# Designing a minibinder against Daphnia Centromere protein X

A phenylalanine sat in a loop of our target, Centromere protein X from Daphnia, its aromatic ring flanked in sequence by two lysines. Most of the remaining site was helical, and against it we had a 66-residue minibinder. Every structure and every change in binding here came from computation, not from experiment.

The target sequence: MDSYEDIFERKKSAVKFKEGLIHELMKMYTTNHKTKIGNEAVTAVNEIMLKFLNEVVWRAMNQAHNEGLNNVNLDNIEKILPQLLLDFA

The starting binder: SRPETLKELHVQIAEHPEVFGDLVPIEPDVARRILSIMLGGGVSEEEVAAAARAGQAEVERRRRAQ

Here is the predicted structure of the unmutated complex.
């Protein structure tokens, strides 16, 4: 995990989803125009989505590597997903 | 619009392999599954599949333009 955390911390400071995208995604899950989505909530969701996506990618890549593959395939994702969802639950 | 928002999510993931992985190919099935997982079931499978196809096409178009 040391190299994963080091890489994540450096790249986190350089790349995030555009906040407008996150705001639009959050709006998709509301049906009430009176629901207000604050900038702090947008930032928090952005960080959570980044962390979750990096974990999906890292675990899938590790699974592919352990299987001798150079690229992630759908089976790699399916194998890591149950434990990933439990860990984030 | 929802289709454009979902397409843009795919594009932003695919355009930053330095954060989201150099070795993760954006194949239609893989991209669709990643989007489905991130969106948590609040979007239909048809919408996810369409977004993944449109997003991958946009990524390929931008790559050729560079």
């Amino acid at each position: 995990m040391d190299s994963y955390e080091d890489i994540f911390e450096r790249k986190k400071s350089a790349v995030k989803f555009k906040e407008g995208l996150i705001h639009e995604l959050m709006k998709m899950y509301t049906t009430n125009h009176k629901t207000k989505i604050g900038n702090e909530a947008v930032t928090a969701v952005n960080e959570i989505m980044l962390k979750f996506l990096n974990e999906v990618v890292w675990r899938a890549m590790n699974q592919a590597h352990n299987e001798g593959l150079n690229n992630v395939n759908l089976d790699n994702i399916e194998k890591i997903l149950p434990q990933l969802l439990l860990d984030f639950a | 619009s929802r289709p454009e928002t979902l397409k843009e999510l795919h594009v932003q993931i695919a355009e930053h392999p330095e954060v989201f992985g150099d070795l993760v190919p954006i194949e239609p099935d893989v991209a669709r599954r990643i989007l489905s997982i991130m969106l948590g079931g609040g979007v239909s499978e048809e919408e996810v599949a369409a977004a993944a196809r449109a997003g991958q096409a946009e990524v390929e178009r931008r790559r050729r333009a560079q």

At the outset, the binder's first helix lay along target F17, L21, L25 and M28, while its second reached target F52, L53, I77 and L81. A script chose the swaps, and each trial applied them to the best binder so far, which we will call the template.

## Trial 1: P25->V + R33->L + G42->M

We began with P25->V + R33->L + G42->M, which was predicted to impair binding severely. Binder R33 had touched target L74 and formed a salt bridge with E78, whereas the two loop positions had made little contact. The variant could not be placed reliably on the target, so there were no new contacts to explain the loss. The starting binder remained the template.

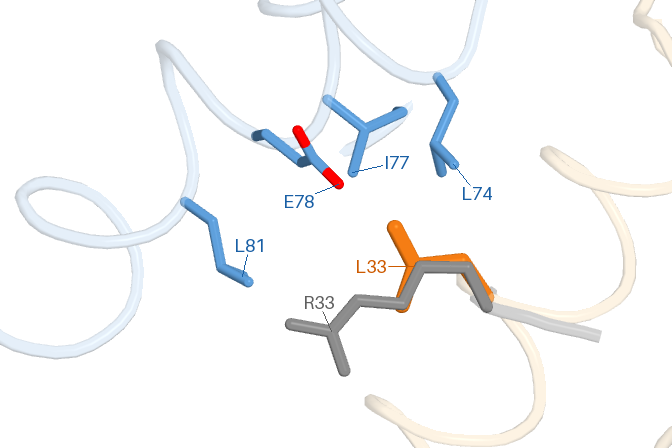
R33->L is shown near target L74, I77, E78 and L81, with the old side chain gray, the new one orange and the target's residues blue. The close-ups each come from a single predicted structure, whose polar contacts are dashed; some don't hold up in repeat predictions, and the text doesn't count them.

## Trial 2: E18->Q

The single swap E18->Q was predicted to boost binding, and it gave us a new template. In the first helix, the glutamate's backbone had hydrogen-bonded to target K11; the glutamine lay against target V57 instead. Binder H16 picked up target L53, while binder F20 left target F17, L50 and L53. A neutral amide was perhaps easier than a charge to accommodate beside a hydrophobic surface.

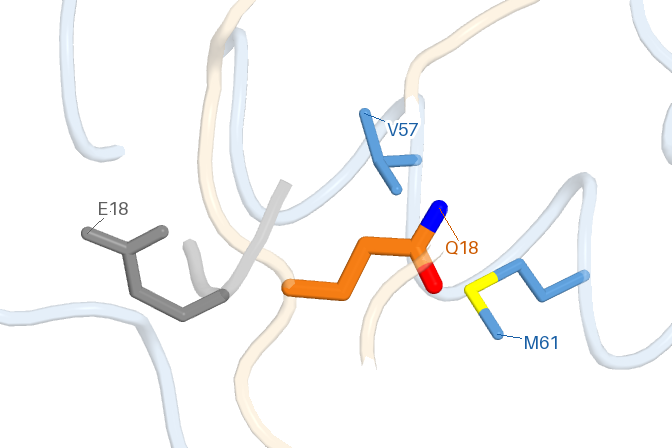
E18->Q is shown near target V57 and M61, with the old binder laid onto the new pose.

## Trial 3: M38->W

M38->W, in the second helix, was predicted to be highly damaging and was dropped. Tryptophan met the same target residues as methionine: F17, M49, F52 and L53. However, binder L9 lost target F17, and binder V30 lost target V72. The rigid ring probably fitted this patch less well than a flexible chain and disturbed the surrounding packing.

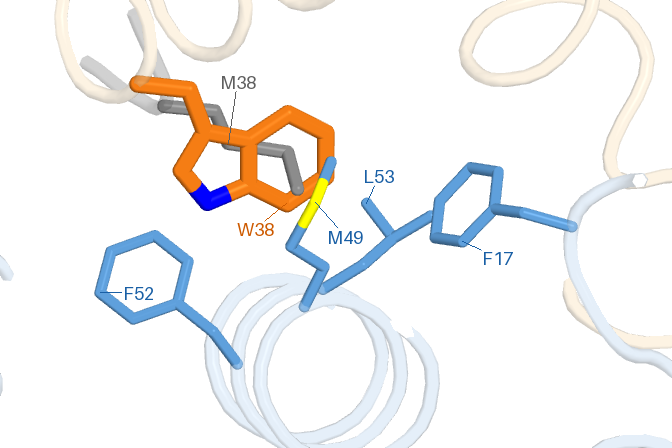
M38->W appears among target F17, M49, F52 and L53.

## Trial 4: L9->F + F20->M + A31->P

L9->F + F20->M + A31->P outperformed the template in silico, and all three swaps were carried forward. Binder F9 kept leucine's contacts with target F17, L21 and L25 and extended to M49. Binder position 20 gave up target K11, position 31 stayed clear of the interface, and binder E27 gained target N73. Fuller packing by the phenyl ring was a plausible explanation, although that swap was never tested alone.

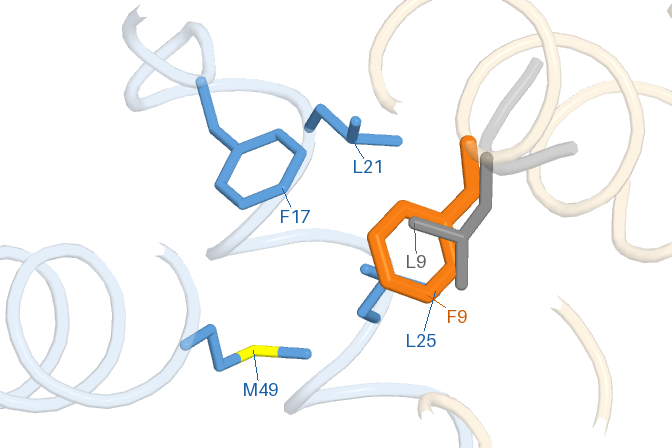
L9->F is drawn with target F17, L21, L25 and M49.

## Trial 5: Q12->Y + I13->L + P17->V

Next came Q12->Y + I13->L + P17->V in the first helix, a set that was far inferior by the score and was discarded. Tyrosine added target K16 but lost glutamine's hydrogen bond to the backbone of target K18. Binder L13 added target L53, and position 17 left target V15 to graze V57. Binder E8 and F9 both lost target L21, so the new contacts may have come at the expense of the helix's existing fit.

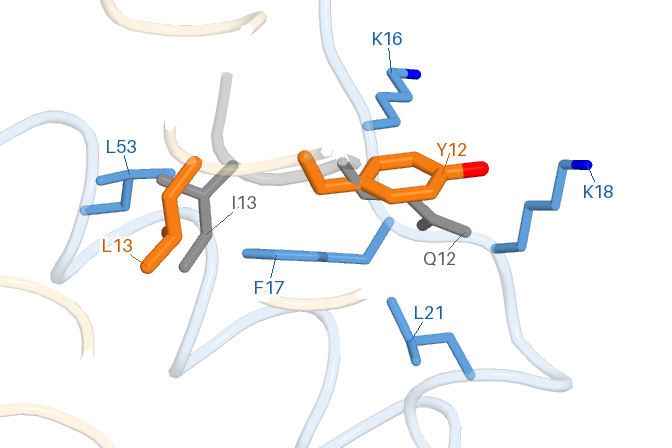
Q12->Y + I13->L is shown beside target K16, F17, K18, L21 and L53.

## Trial 6: Q12->Y

On its own, Q12->Y was predicted to diminish binding, so glutamine stayed. The tyrosine hydrogen-bonded to the target backbone at V15 instead of K18 and exchanged target K18 and L21 for K16 and L53. Binder F9 again lost target L21. Both tyrosine variants suggested that the slimmer glutamine, with its bond to the target loop, helped seat this helix.

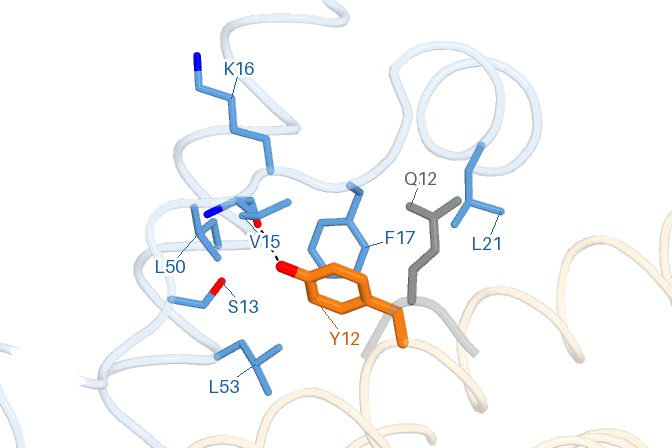
Q12->Y appears with target residues including V15, K16, F17 and L53.

## Trial 7: L23->A + E27->M + L39->M

L23->A + E27->M + L39->M underperformed badly in silico and was set aside. Binder L23 had nestled against target I7, F8, K11 and M61. In the binder's loop, E27 had touched target N71 and N73 and paired backbones with V72, while the backbone of binder L39 had bonded to target Y29. Trimming leucine to alanine may have removed useful packing, but with no dependable model of the complex, the cause remained open.

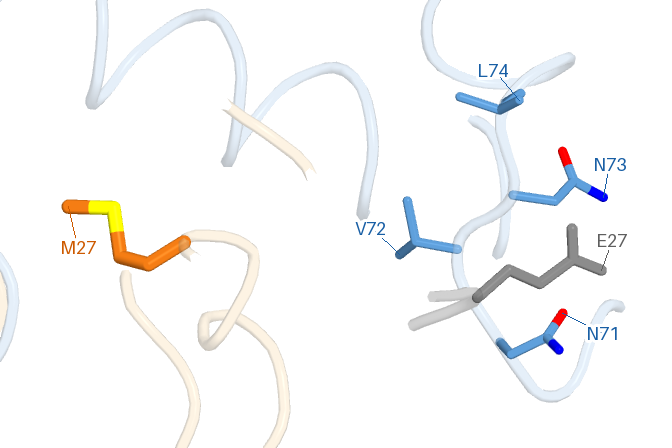
E27->M is shown near target N71, V72, N73 and L74, with the variant laid onto the earlier design's pose.

## Trial 8: P17->L + R33->H + V43->N

P17->L + R33->H + V43->N was predicted to be tolerated, with no gain to change the template. Histidine replaced the salt bridge to target E78 with a hydrogen bond, kept L74 and added I77. Binder N43 hydrogen-bonded to target Y29, which valine had only brushed, and binder L17 traded target V15 for a glancing contact with V57. The salt bridge appeared replaceable, at least in this company.

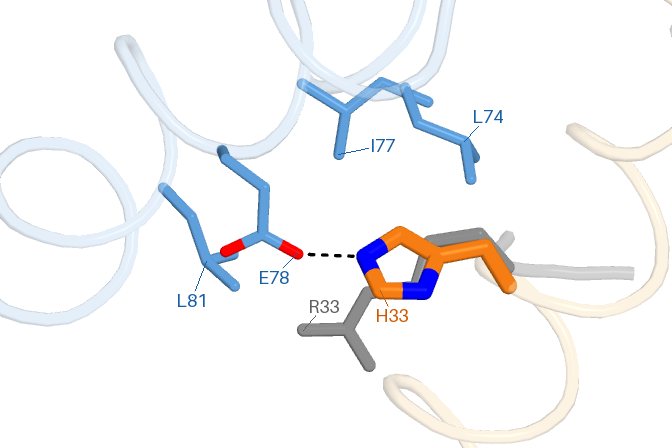
R33->H is drawn beside target L74, I77, E78 and L81.

## Trial 9: P17->L + V24->F + I37->V

The combination P17->L + V24->F + I37->V was predicted to improve binding and became the template. In the binder's loop, V24 had touched target Y4, N71 and V72; phenylalanine let go of Y4 and added M61, A64 and N70. Binder V37 retained target F52 and L81, while binder L17 left target V15, which binder H16 and V19 took up. The ring's broader footprint seemed the likeliest contributor, though the three swaps could not be separated.

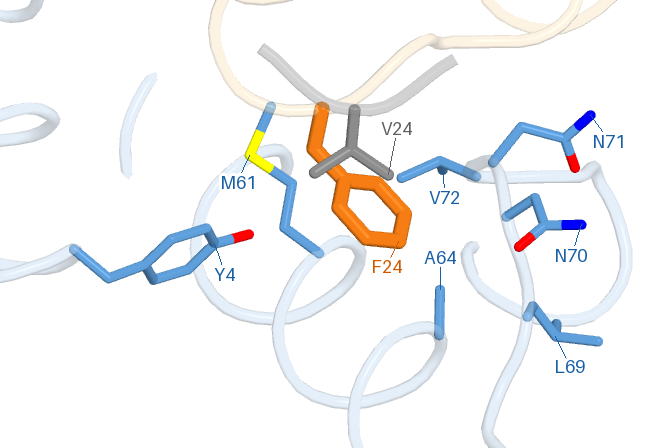
V24->F is shown among target Y4, M61, A64, L69, N70, N71 and V72.

## Trial 10: D29->N

With D29->N, predicted binding hardly moved, and we kept the template. Both side chains rested on target L74 from the second helix, although binder E27 lost its hydrogen bond to target N71. The negative charge at position 29 seemed to matter little.

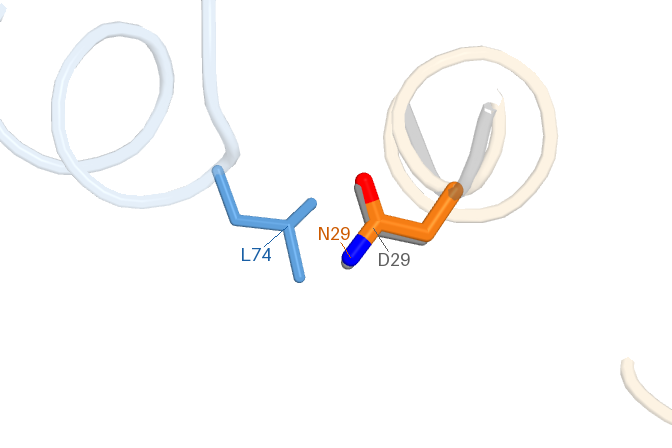
D29->N appears next to target L74.

## Trial 11: R2->F + L6->W + V19->W

Three aromatic swaps, R2->F + L6->W + V19->W, were predicted to be neutral overall and were not retained. Binder positions 2 and 6 still touched only target M28. Binder W19 added packing against target K11 and A14 and a hydrogen bond to the K11 backbone. Meanwhile, binder L23 lost target K11 and binder M38 lost target L53, so gains and losses may have cancelled.

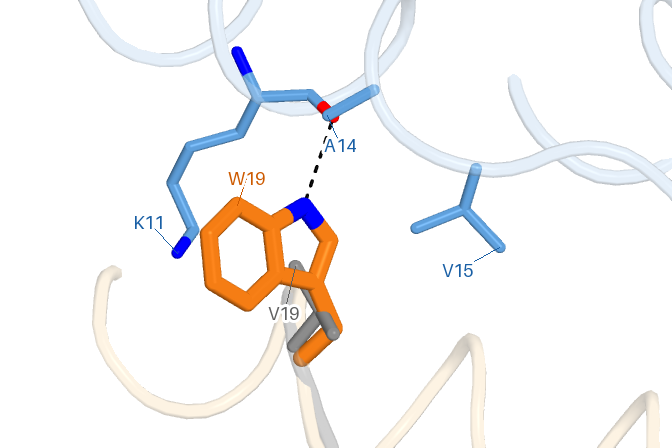
V19->W is drawn with target K11, A14 and V15.

## Trial 12: I26->V + D29->N + I34->F

I26->V + D29->N + I34->F was inferior by the score, leaving the template in place. The shorter V26 in the binder's loop kept target V72 but lost M61, and binder N29 stayed on target L74. Binder F34 added target I77 to L53 and V56, yet binder M38 lost target F17 and L53. Since D29->N alone had been neutral, suspicion fell on thinner loop packing or crowding by the ring.

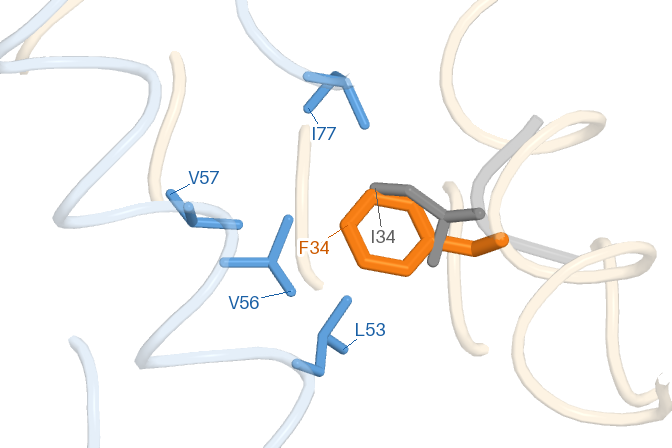
I34->F is shown against target L53, V56, V57 and I77.

## Trial 13: E8->T

E8->T came out about level with the template in silico and was not adopted. Threonine touched target L21 as glutamate had, and binder R62 no longer sat near the like charge of target K18. This first-helix contact apparently required neither a long side chain nor an acidic one.

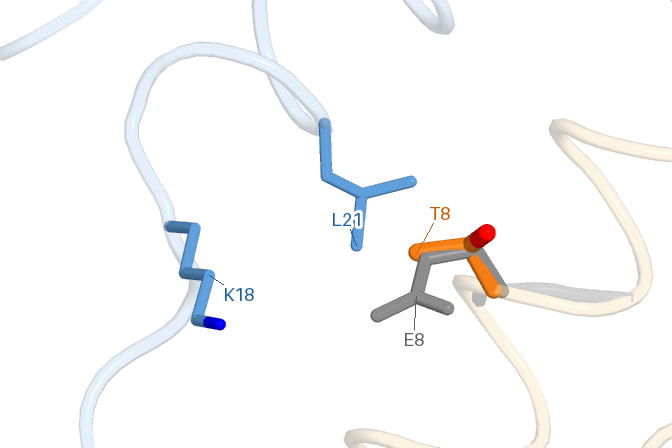
E8->T appears beside target K18 and L21.

## Trial 14: E27->R + V30->G + L39->A

E27->R + V30->G + L39->A was predicted to diminish binding sharply and was rejected. The binder shifted, and its R27 met target A64 in place of N71, V72 and N73, losing the backbone pairing. Binder G30 lost target N73 and I77, binder A39 lost the bond to target Y29, and binder F24 shed much of its footprint. Glycine both removes packing and tends to loosen helices, but any of the swaps could have contributed.

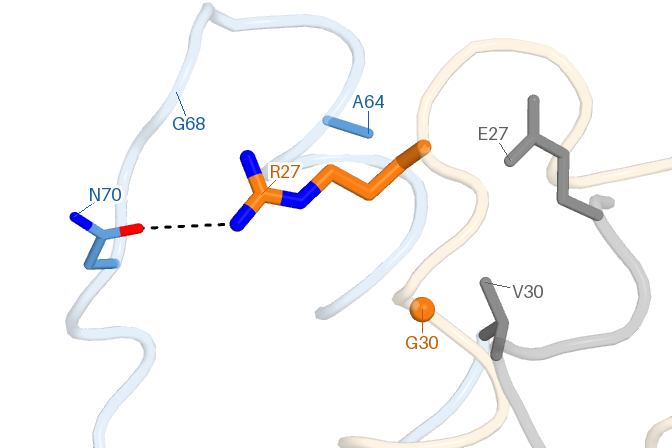
E27->R + V30->G is shown near target A64, G68 and N70, with the old binder laid onto the new pose.

## Trial 15: R33->M

R33->M was predicted to be tolerated, without displacing the template. Methionine gave up the salt bridge but still lay against target L74 and E78 and also reached I77. As with histidine earlier, packing along this target helix seemed able to stand in for the charge pair.

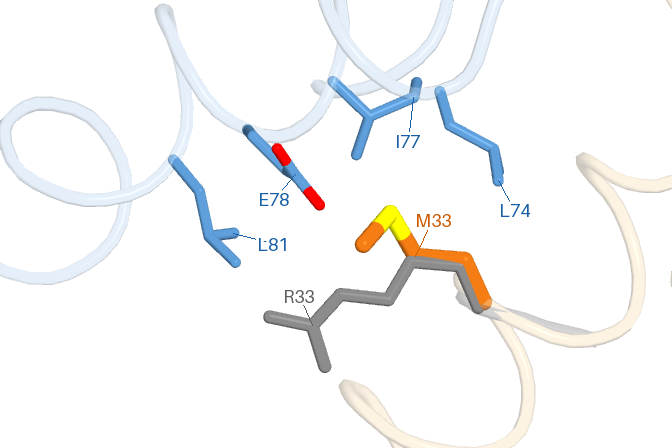
R33->M is drawn with target L74, I77, E78 and L81.

## Trial 16: L23->Y + F24->I + D29->F

L23->Y + F24->I + D29->F underperformed in silico and went no further. Binder Y23 kept target I7 and K11 but lost Y4 and F8. Binder I24 held target M61 and V72 but no longer reached A64, N70 or N71, and binder F29 merely skimmed target L74. Reduced packing where the first helix met the loop was a reasonable explanation.

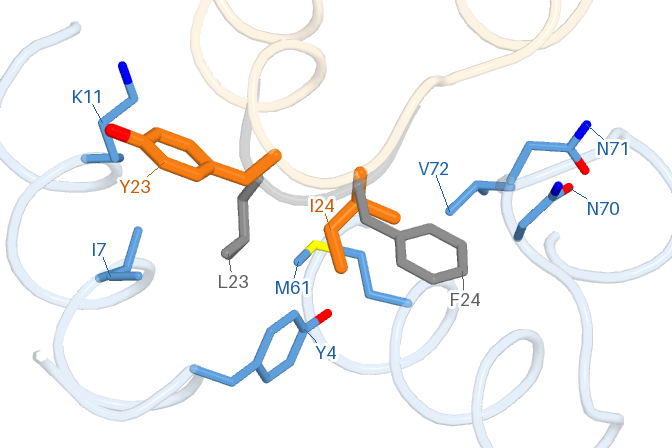
L23->Y + F24->I appears with target Y4, I7, K11, M61, N70, N71 and V72.

## Trial 17: D22->S + I34->F + M38->N

D22->S + I34->F + M38->N was predicted to impair binding greatly, and the template stood. Serine reduced a salt bridge with target K11 to a hydrogen bond, while binder F34 kept target L53 and V56. Binder N38 retained only target F52, abandoning F17, M49 and L53. A short polar amide probably suited that hydrophobic patch poorly, though the other swaps may have shared the blame.

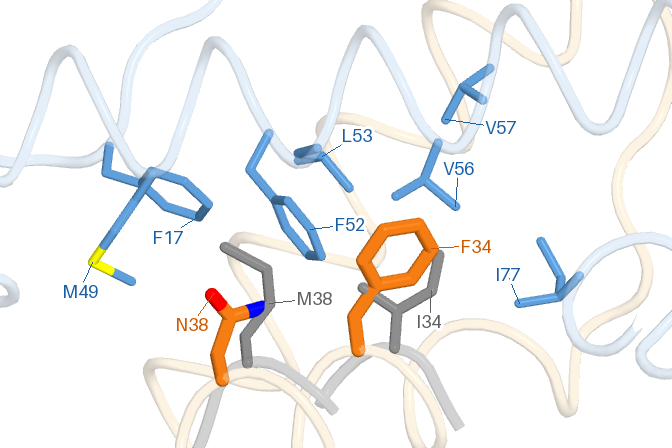
I34->F + M38->N is shown among target F17, M49, F52, L53, V56, V57 and I77.

## The final design and what this target wants

The best design was the one from trial 9, far superior to the start by the score and with a confidently modelled interface. It carried L9->F + P17->L + E18->Q + F20->M + V24->F + A31->P + I37->V.

Its sequence: SRPETLKEFHVQIAEHLQVMGDLFPIEPDVPRRILSVMLGGGVSEEEVAAAARAGQAEVERRRRAQ

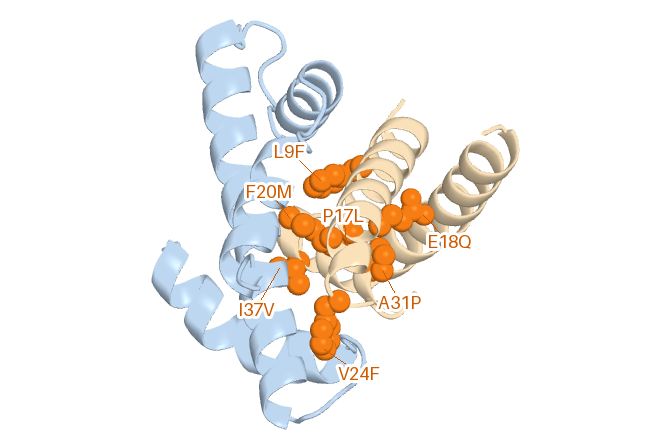
The whole final complex is shown with the target pale blue, the binder pale orange and the side chains that differ from the start as orange spheres.

The predictions favored well-fitted hydrophobic side chains around target F17, M49, F52 and L53, supplied by phenylalanine at binder position 9 and flexible methionine at 38, with aliphatic residues at 34 and 37 alongside. They preferred glutamine at binder position 12, bonded to the backbone of target K18, and glutamine over glutamate at 18, although that residue made no steady contact in the final model.

Farther along, the favored design set binder L23 against the target's first helix, near a salt bridge from binder D22 to target K11. An aromatic ring at binder position 24 spanned target M61, A64 and the adjoining loop. Binder P25 and E27 paired backbones with target V72, while binder I26 and V30 supplied packing nearby.

The predictions were largely indifferent to the charge removals tried at binder positions 8, 29 and 33, and to added aromatics at 2, 6 and 19. They argued most directly against tryptophan at 38 and tyrosine at 12. From combined swaps only, they also cautioned against asparagine at 38, phenylalanine at 34, and the replacements tried for binder L23, F24, I26, E27, V30 and L39. Overall, they favored extra bulk where it reached new target surface while leaving the central contacts in place.